The binder covers a surface of acyl-CoA thioesterase, from Actinomycetota, made up of the exposed edge of a β-sheet, the helix beside it and the loops at either end. The binder, a minibinder of 67 residues, lays its long helix across this surface and pairs its last strand with the sheet.

Target sequence: MLYEHRIRIRYGECDMQRVVFNAHYLAYCDDAVDCWMRQTLGGDLHEVGFDCMVKRAEITWMRGATFGNDMVVRLGVTKFGVTSFEVLAEGFINGDEKSFEANLLYVSTVPGEAKATPVPAFVREKLGAYSR

Starting binder sequence: MSESVRKFLEEQSKEMVKFAERKMKRFGIEISSISSVQISSGKYTVEVTPSYDEDDGTITVRMEIKN

Structure prediction before any mutation:
């Protein structure tokens, strides 16, 4: 199944070009992933004994994508490694028209440290329930 | 490539740099230098690569943290 995160987009007063004015796409994806992990793992990361660090992020905007005030980010895990996992997030504007996608690679870490550690079994099970 | 696409790439590259800085700062890692073009220095390198496919019109910004 996929996790859905809904966002009301507010454009600034300098809205001169529909394409140019929404600079916050990465922040929307980051917020969606944060909400997904907190909800799925049952709390803030320090409370559940998990942490991760983004190692790679790639955002691609589709040609002819429309823009609007209502965004849905739909996401799930595409792959688990031993110490890593990959997430695909798709952004839909005003319903079912996809405007962008983001591929994110996370490394499971010792909480609060930039030190890779195997993805915990409970994390693999719970986040893996949201797969593509 | 139009000026509006170029400005969009610049803004999204800046947002990607801010994202990387925030995520690494959480782990006590200070980034020594970043630009919309690849720059490497120190123990960790953040690479941000904007691209535009003129044939299909897709716009991509990619970030990778290397050590």
């Amino acid at each position: 199944m996929l996790y859905e995160h809904r966002i009301r987009i507010r454009y600034g007063e300098c809205d001169m070009q529909r394409v140019v004015f929404n600079a916050h796409y990465l922040a929307y994806c980051d917020d969606a992933v944060d909400c997904w992990m907190r909800q799925t793992l049952g709390g803030d990361l320090h409370e559940v004994g998990f942490d991760c660090m983004v190692k790679r992020a790639e955002i691609t905007w589709m040609r002819g994508a429309t823009f609007g005030n209502d965004m849905v980010v739909r996401l799930g895990v595409t792959k688990f490694g031993v110490t890593s996992f990959e997430v695909l997030a798709e952004g839909f504007i005003n319903g079912d028209e996809k405007s962008f996608e983001a591929n994110l690679l996370y490394v499971s870490t010792v909480p609060g440290e930039a030190k890779a550690t195997p993805v915990p079994a409970f994390v693999r099970e719970k986040l893996g329930a949201y797969s593509r | 490539m139009s000026e509006s696409v170029r400005k969009f790439l610049e803004e999204q590259s800046k947002e990607m740099v801010k994202f990387a800085e925030r995520k690494m700062k959480r782990f006590g890692i200070e980034i020594s230098s970043i630009s919309s073009v690849q720059i490497s220095s120190g123990k960790y390198t953040v690479e941000v690569t904007p691209s535009y496919d003129e044939d299909d019109g897709t716009i991509t910004v990619r970030m990778e943290i290397k050590n």

Every structure and every effect on binding described here is computed rather than measured. Each trial applies its edits to the incumbent, the best design so far, and is compared with it. Edits are always to the binder.

## Trial 1: Positions 59 and 61

The edits put alanine in place of both Ile59 and Val61. These strand residues pack on the target's Trp61 and form backbone hydrogen bonds with its Trp61 and Ile59, respectively. The variant is predicted to bind more tightly and becomes the incumbent. The backbone bonds survive, although only Ala61 still packs on the tryptophan. The binder's Met16 shifts from target Ala57 to Ile59, and its Phe19 reaches target Ala27, suggesting that smaller side chains let the helix settle more snugly.

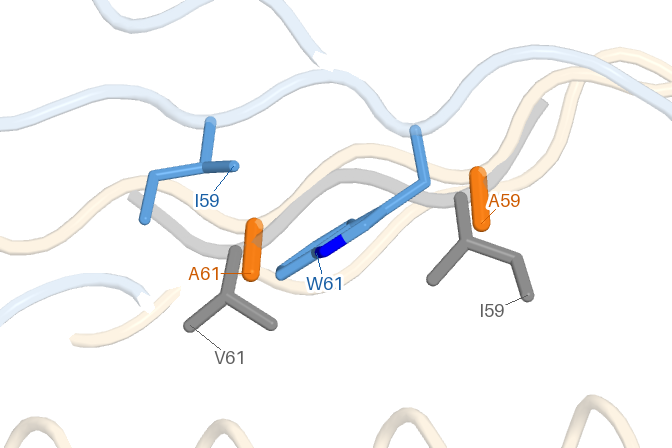
Alanine in place of Ile59 and Val61 beside target Ile59 and Trp61, with old side chains gray, new ones orange and target residues blue. Each close-up shows one of several predicted models, with close polar atoms joined by dashes; the description keeps to bonds found in a majority of the models.

## Trial 2: Positions 26 and 61

Methionine in place of Arg26, which forms a salt bridge with target Asp51, accompanies arginine in place of Ala61, which lies against target Trp61. Predicted binding is far weaker, and no reliable complex emerges. A long, charged side chain may not fit at position 61, though the loss of Arg26 could also contribute.

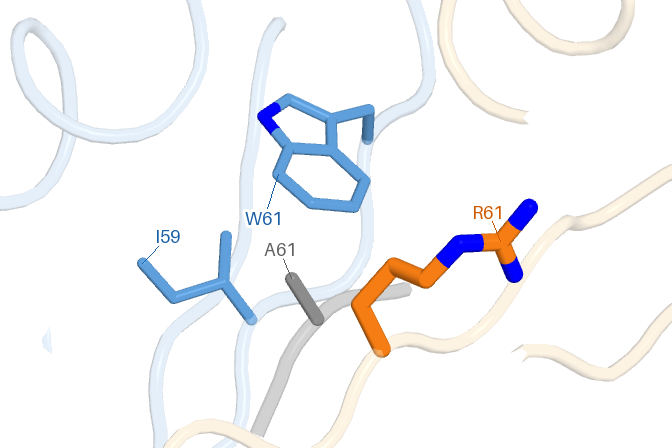
Arginine in place of Ala61, near target Ile59 and Trp61.

## Trial 3: Positions 59, 61 and 65

This trial puts lysine in place of both Ala59 and Ala61, and leucine in place of Ile65, which hydrogen-bonds through its backbone to target Lys55. The variant scores far below the incumbent, and its placement is uncertain. Two lysines beside the target's hydrophobic Trp61 and Ile59 plausibly disturb the strand pairing, but the leucine's effect cannot be separated.

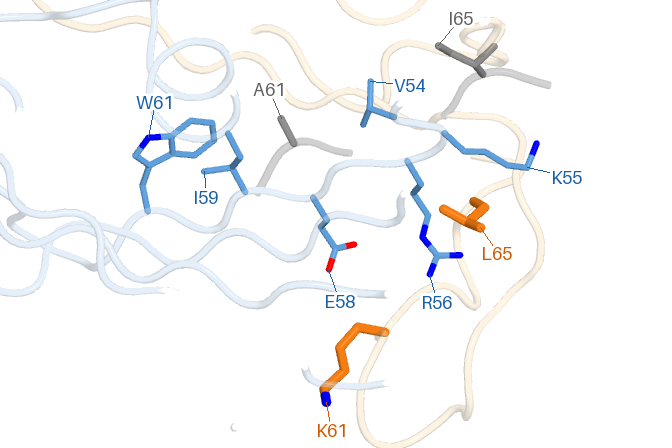
Leucine in place of Ile65 and lysine in place of Ala61, with the variant laid onto the earlier design's pose along target Val54, Lys55, Arg56, Glu58, Ile59 and Trp61.

## Trial 4: Positions 44, 59 and 66

The edits are asparagine in place of Tyr44, glutamate in place of Ala59 and arginine in place of Lys66. Ala59 pairs with target Trp61, while Tyr44 and Lys66 only graze target Ala114 and Lys55, respectively. This design is expected to be a much weaker binder and has no dependable pose. Position 59 may have little room for a charged group of either sign, or losing Tyr44 may unsettle the binder's fold.

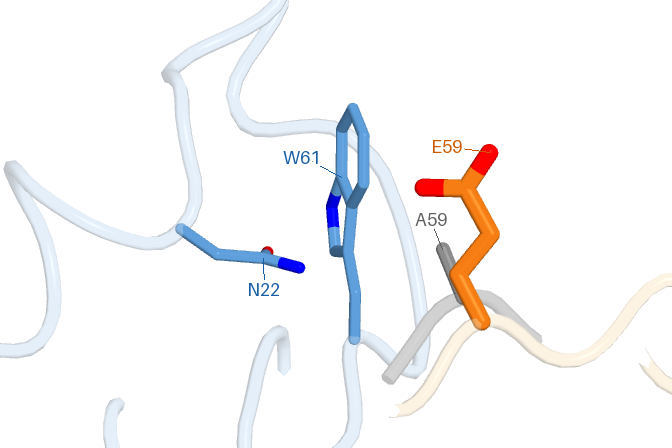
Glutamate in place of Ala59, near target Asn22 and Trp61.

## Trial 5: Positions 6 and 27

Lysine in place of Arg6, which has no lasting target contact, comes with histidine in place of Phe27, which rests on the target's Met53 and its loop from Gly112 to Ala114. The variant outperforms the incumbent in silico, and both edits are kept. His27 retains that packing, reaches target Thr109, and hydrogen-bonds to the backbone of target Cys52 and, through its own backbone, to Ala114. Lys6 makes no steady contact, so the likelier cause is a ring that can both pack and satisfy exposed backbone groups.

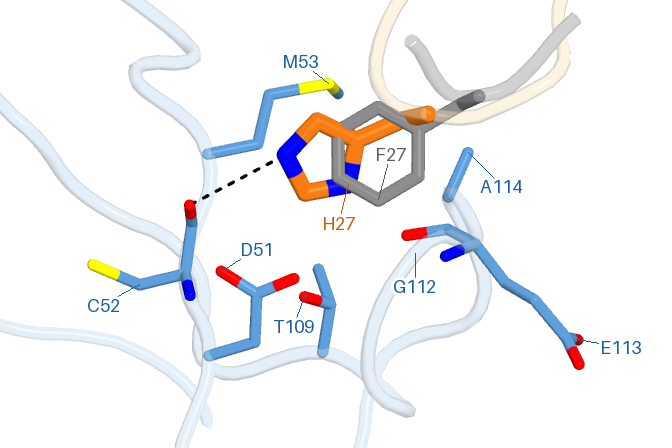
Histidine in place of Phe27, among target Asp51, Cys52, Met53, Thr109 and Gly112 to Ala114.

## Trial 6: Positions 19 and 44

Here asparagine stands in place of Phe19, which covers target Leu26, Ala27, Asp30 and Val54, and phenylalanine in place of Tyr44, which brushes target Ala114. Predicted binding is essentially unchanged, and the incumbent stays. Asn19 keeps the Leu26 contact and hydrogen-bonds to Asp30, while Phe44 packs on Ala114. These gains may offset the lost aromatic surface.

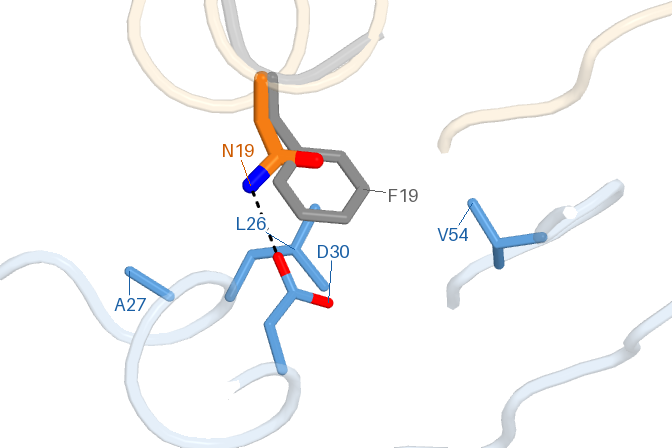
Asparagine in place of Phe19, facing target Leu26, Ala27, Asp30 and Val54.

## Trial 7: Positions 8, 26 and 62

The variant has tyrosine in place of Phe8, valine in place of Arg26 and threonine in place of Arg62. Phe8 nestles against target Val19, Tyr25 and Trp61, and the arginines form salt bridges with target Asp51 and Glu58, respectively. It is predicted to bind far more weakly, with no credible binding mode. Removing both bridges while adding a hydroxyl at a hydrophobic site offers several possible causes.

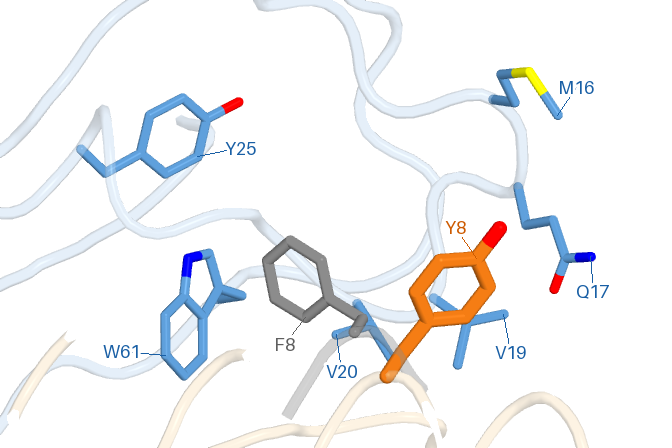
Tyrosine in place of Phe8, near target Val19, Val20, Tyr25 and Trp61.

## Trial 8: Positions 9 and 19

Valine in place of Leu9, at the fringe of target Trp61, is paired with leucine in place of Phe19, which spans target Leu26, Ala27, Asp30 and Val54. The design underperforms the incumbent in silico by a wide margin. Val9 has no steady contact. Leu19 gives up Ala27 and Val54, as asparagine does, but cannot compensate with a hydrogen bond to Asp30. That may explain the difference, although valine is also a poorer helix former than leucine.

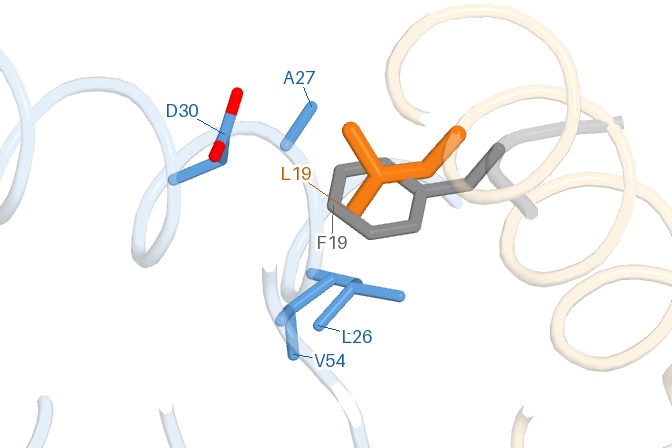
Leucine in place of Phe19, facing target Leu26, Ala27, Asp30 and Val54.

## Trial 9: Positions 26 and 27

The edits are asparagine in place of Arg26, the partner of target Asp51, and tyrosine in place of His27, which links target Cys52 and Met53 to the loop around Gly112. The variant scores about level with the incumbent and is not adopted. Asn26 loses hold of the target, while Tyr27 leaves the loop, packs on Met53 and hydrogen-bonds to the backbone of target Val54. The salt bridge appears dispensable here, perhaps because tyrosine finds another anchor.

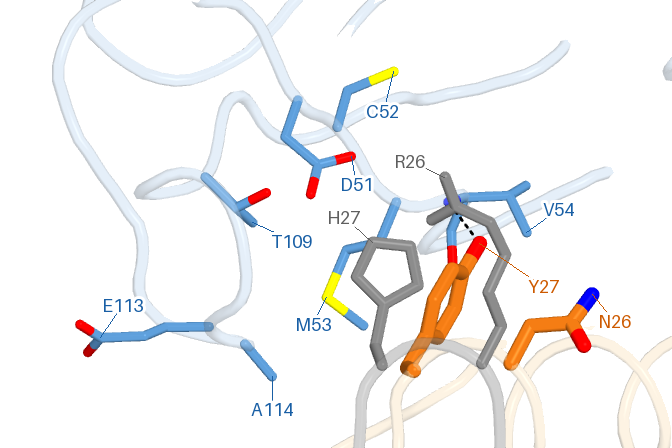
Tyrosine in place of His27 and asparagine in place of Arg26, near target Asp51 to Val54, Thr109, Glu113 and Ala114.

## Trial 10: Positions 8 and 27

This trial combines tyrosine in place of Phe8, which contacts target Val19, Tyr25 and Trp61, with serine in place of His27, which sits between target Met53 and the Gly112 loop. Predicted binding is much weaker. Tyr8 retains only Val19, and Ser27 only Met53, without histidine's hydrogen bonds. Both ends of the binder's helix seem to lose their grip.

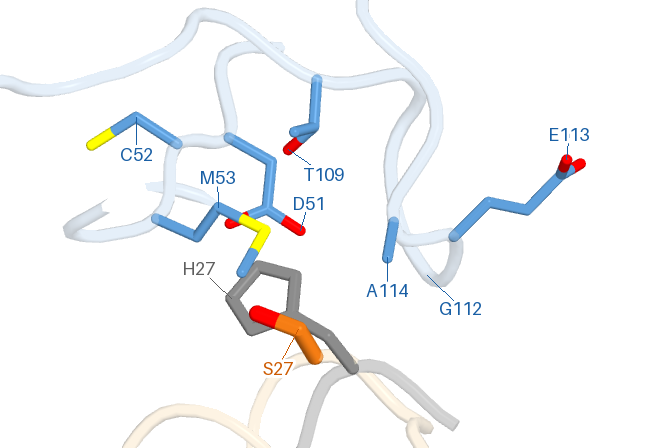
Serine in place of His27, among target Asp51, Cys52, Met53, Thr109 and Gly112 to Ala114.

## Trial 11: Positions 15 and 59

Leucine in place of Glu15, which hydrogen-bonds to target His24, joins histidine in place of Ala59, the backbone partner of target Trp61. The result is expected to be a far weaker binder. Leu15 trades the hydrogen bond for packing on target Ala23, and His59 packs on Trp61. Meanwhile the binder's Phe8, Met16 and Phe19 lose target Tyr25, Ile59 and Ala27, respectively. Bulk at position 59 may displace the helix, though the missing hydrogen bond could matter too.

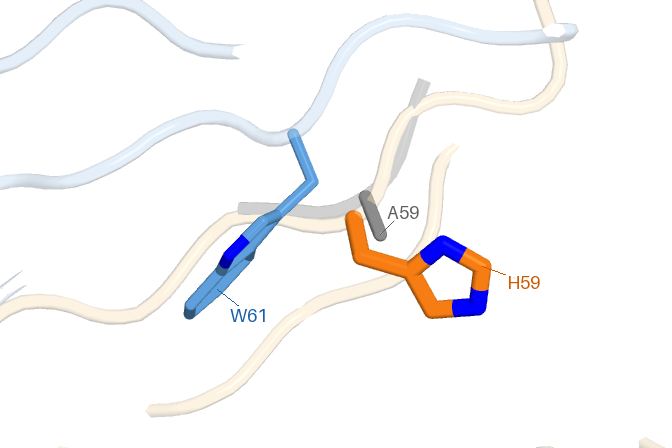
Histidine in place of Ala59, beside target Trp61.

## Trial 12: Positions 13, 23 and 36

The edits are threonine in place of Ser13, glutamine in place of Lys23 and proline in place of Ser36. Only Lys23 steadily engages the target, through a salt bridge with Asp30. The variant is predicted to bind more tightly, and all three edits pass into the new incumbent. Gln23 packs on target Val54 and hydrogen-bonds to its backbone, which may locate the helix more precisely than a flexible salt bridge. Thr13 and Pro36 make no lasting contact but could act through the fold.

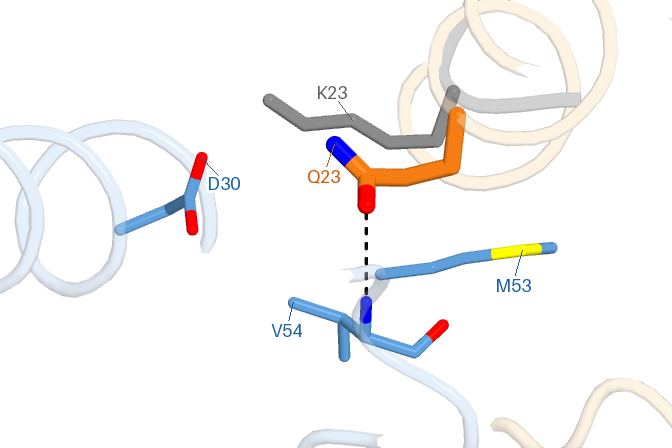
Glutamine in place of Lys23, near target Asp30, Met53 and Val54.

## Trial 13: Positions 8, 38 and 63

Tyrosine in place of Phe8 now comes with serine in place of Gln38 and phenylalanine in place of Met63. In this incumbent Phe8 packs on target Val20, Phe21, Tyr25 and Trp61, Gln38 has no steady partner, and Met63 pairs with the backbone of target Ala57. The variant scores below the incumbent. Phe63 keeps the pairing and adds packing on Ala57, but Tyr8 exchanges the whole hydrophobic cluster for target Asn22. Its hydroxyl is probably difficult to bury there.

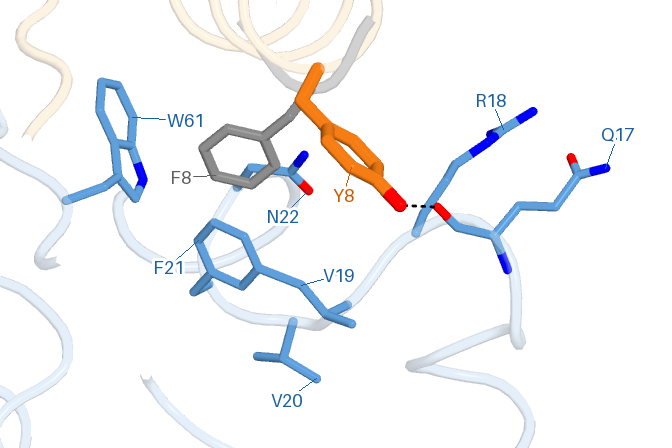
Tyrosine in place of Phe8, near target Gln17 to Asn22 and Trp61.

## Trial 14: Positions 19, 63 and 67

The design carries tyrosine in place of Phe19, asparagine in place of Met63 and aspartate in place of Asn67. Phe19 lies between the target's helix and Val54, Met63 pairs with target Ala57, and Asn67 skims target Lys55. It is predicted to bind much more weakly and cannot be placed with confidence. Tyrosine may be too long for the site, and asparagine favors strands less than methionine, but no contacts are available to test either idea.

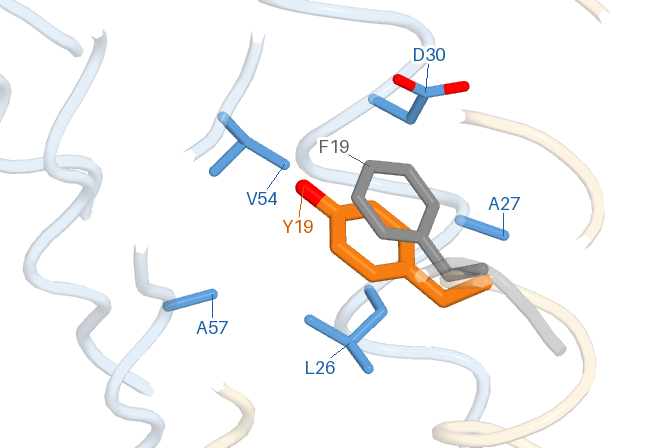
Tyrosine in place of Phe19, near target Leu26, Ala27, Asp30, Val54 and Ala57.

## Trial 15: Positions 8 and 27

Methionine in place of Phe8, which fills the cluster around target Tyr25, accompanies tyrosine in place of His27, which now hydrogen-bonds to target Asp51 as well as Cys52 and Ala114. In silico, the variant greatly underperforms the incumbent. Met8 only grazes target Phe21 and Asn22, while Tyr27 leaves the loop and bonds to the target backbone from Cys52 to Val54. Since tyrosine is tolerated at position 27 in trial 9, the loss of the Phe8 ring is the likelier cause.

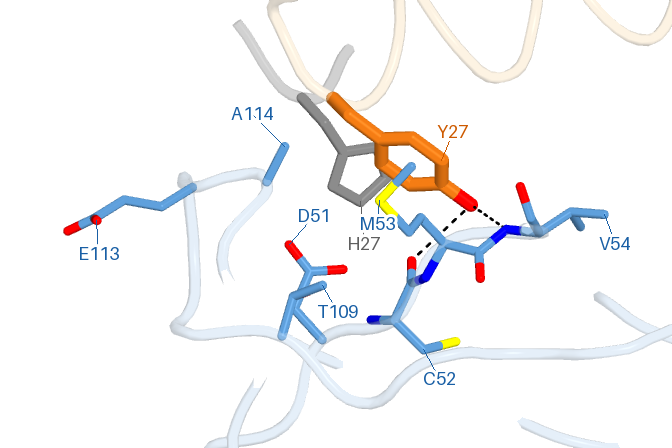
Tyrosine in place of His27, near target Asp51 to Val54, Thr109, Glu113 and Ala114.

## Trial 16: Positions 23, 26 and 27

The edits put lysine in place of both Gln23 and Arg26, and phenylalanine in place of His27. Gln23 hydrogen-bonds to the backbone of target Val54, and the other two to that of Cys52. Predicted binding is far weaker. Lys23 and Lys26 form salt bridges with target Asp30 and Asp51, and Phe27 packs on target Met53 and the Gly112 loop, but those backbone bonds are gone. Charge pairing and packing apparently do not replace them.

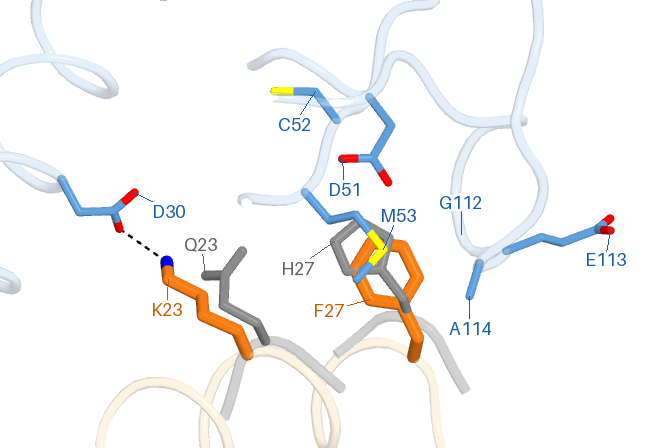
Phenylalanine in place of His27 and lysine in place of Gln23, near target Asp30, Asp51 to Met53 and Gly112 to Ala114.

## Trial 17: Positions 16 and 56

Lysine in place of Met16, which packs on target Leu26 and Ala57, is combined with tyrosine in place of Asp56, a loop residue in marginal contact with target Arg63. The variant scores far below the incumbent and yields no trustworthy complex. Burying a charge between the target's helix and strand is the probable cost, although the loop edit may add to it.

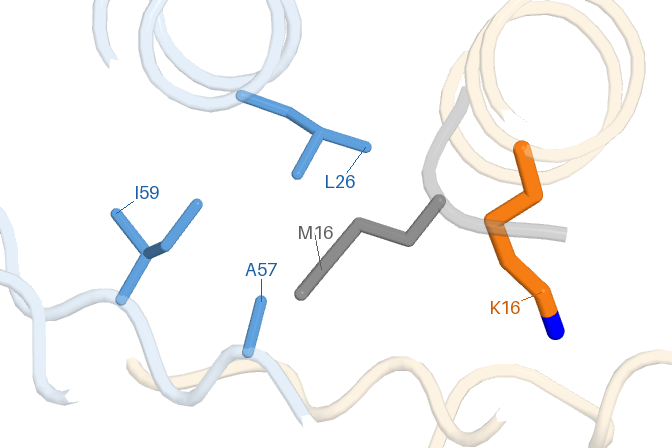
Lysine in place of Met16, near target Leu26, Ala57 and Ile59.

## What the target favors

The best design is the incumbent from trial 12, which also carries the edits of trials 1 and 5. It is predicted to bind far more tightly than the starting design, with a confidently modelled interface.

Final binder sequence: MSESVKKFLEEQTKEMVKFAERQMKRHGIEISSISPVQISSGKYTVEVTPSYDEDDGTATARMEIKN

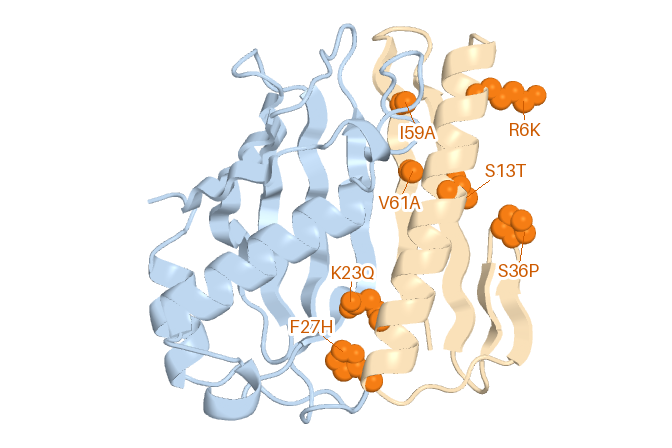
The whole final complex, with the target pale blue, the binder pale orange and side chains that differ from the start shown as orange spheres.

Because every trial combines edits, preferences at single positions remain inferences. The predictions favor a binder strand that pairs with the target's edge from Lys55 to Trp61, through binder positions 59, 61, 63 and 65, with alanine at 59 and 61. On the binder's helix, they favor phenylalanine at 8 for the target's Val20, Phe21, Tyr25 and Trp61, and a nonpolar residue such as methionine at 16 for its Leu26 and Ala57. Phenylalanine suits position 19, where an asparagine bonded to target Asp30 appears tolerated.

Toward the end of that helix, the predictions favor side chains that hydrogen-bond to exposed target backbone: glutamine at 23 for Val54, and histidine at 27 for Cys52, with tyrosine a possible alternative. Arginine at 26 complements target Asp51 but does not seem essential. They argue against bulk or charge at 59 and 61, tyrosine or methionine at 8, lysine at 16, leucine or tyrosine at 19, and trading hydrogen bonds to the target's backbone for lysine salt bridges.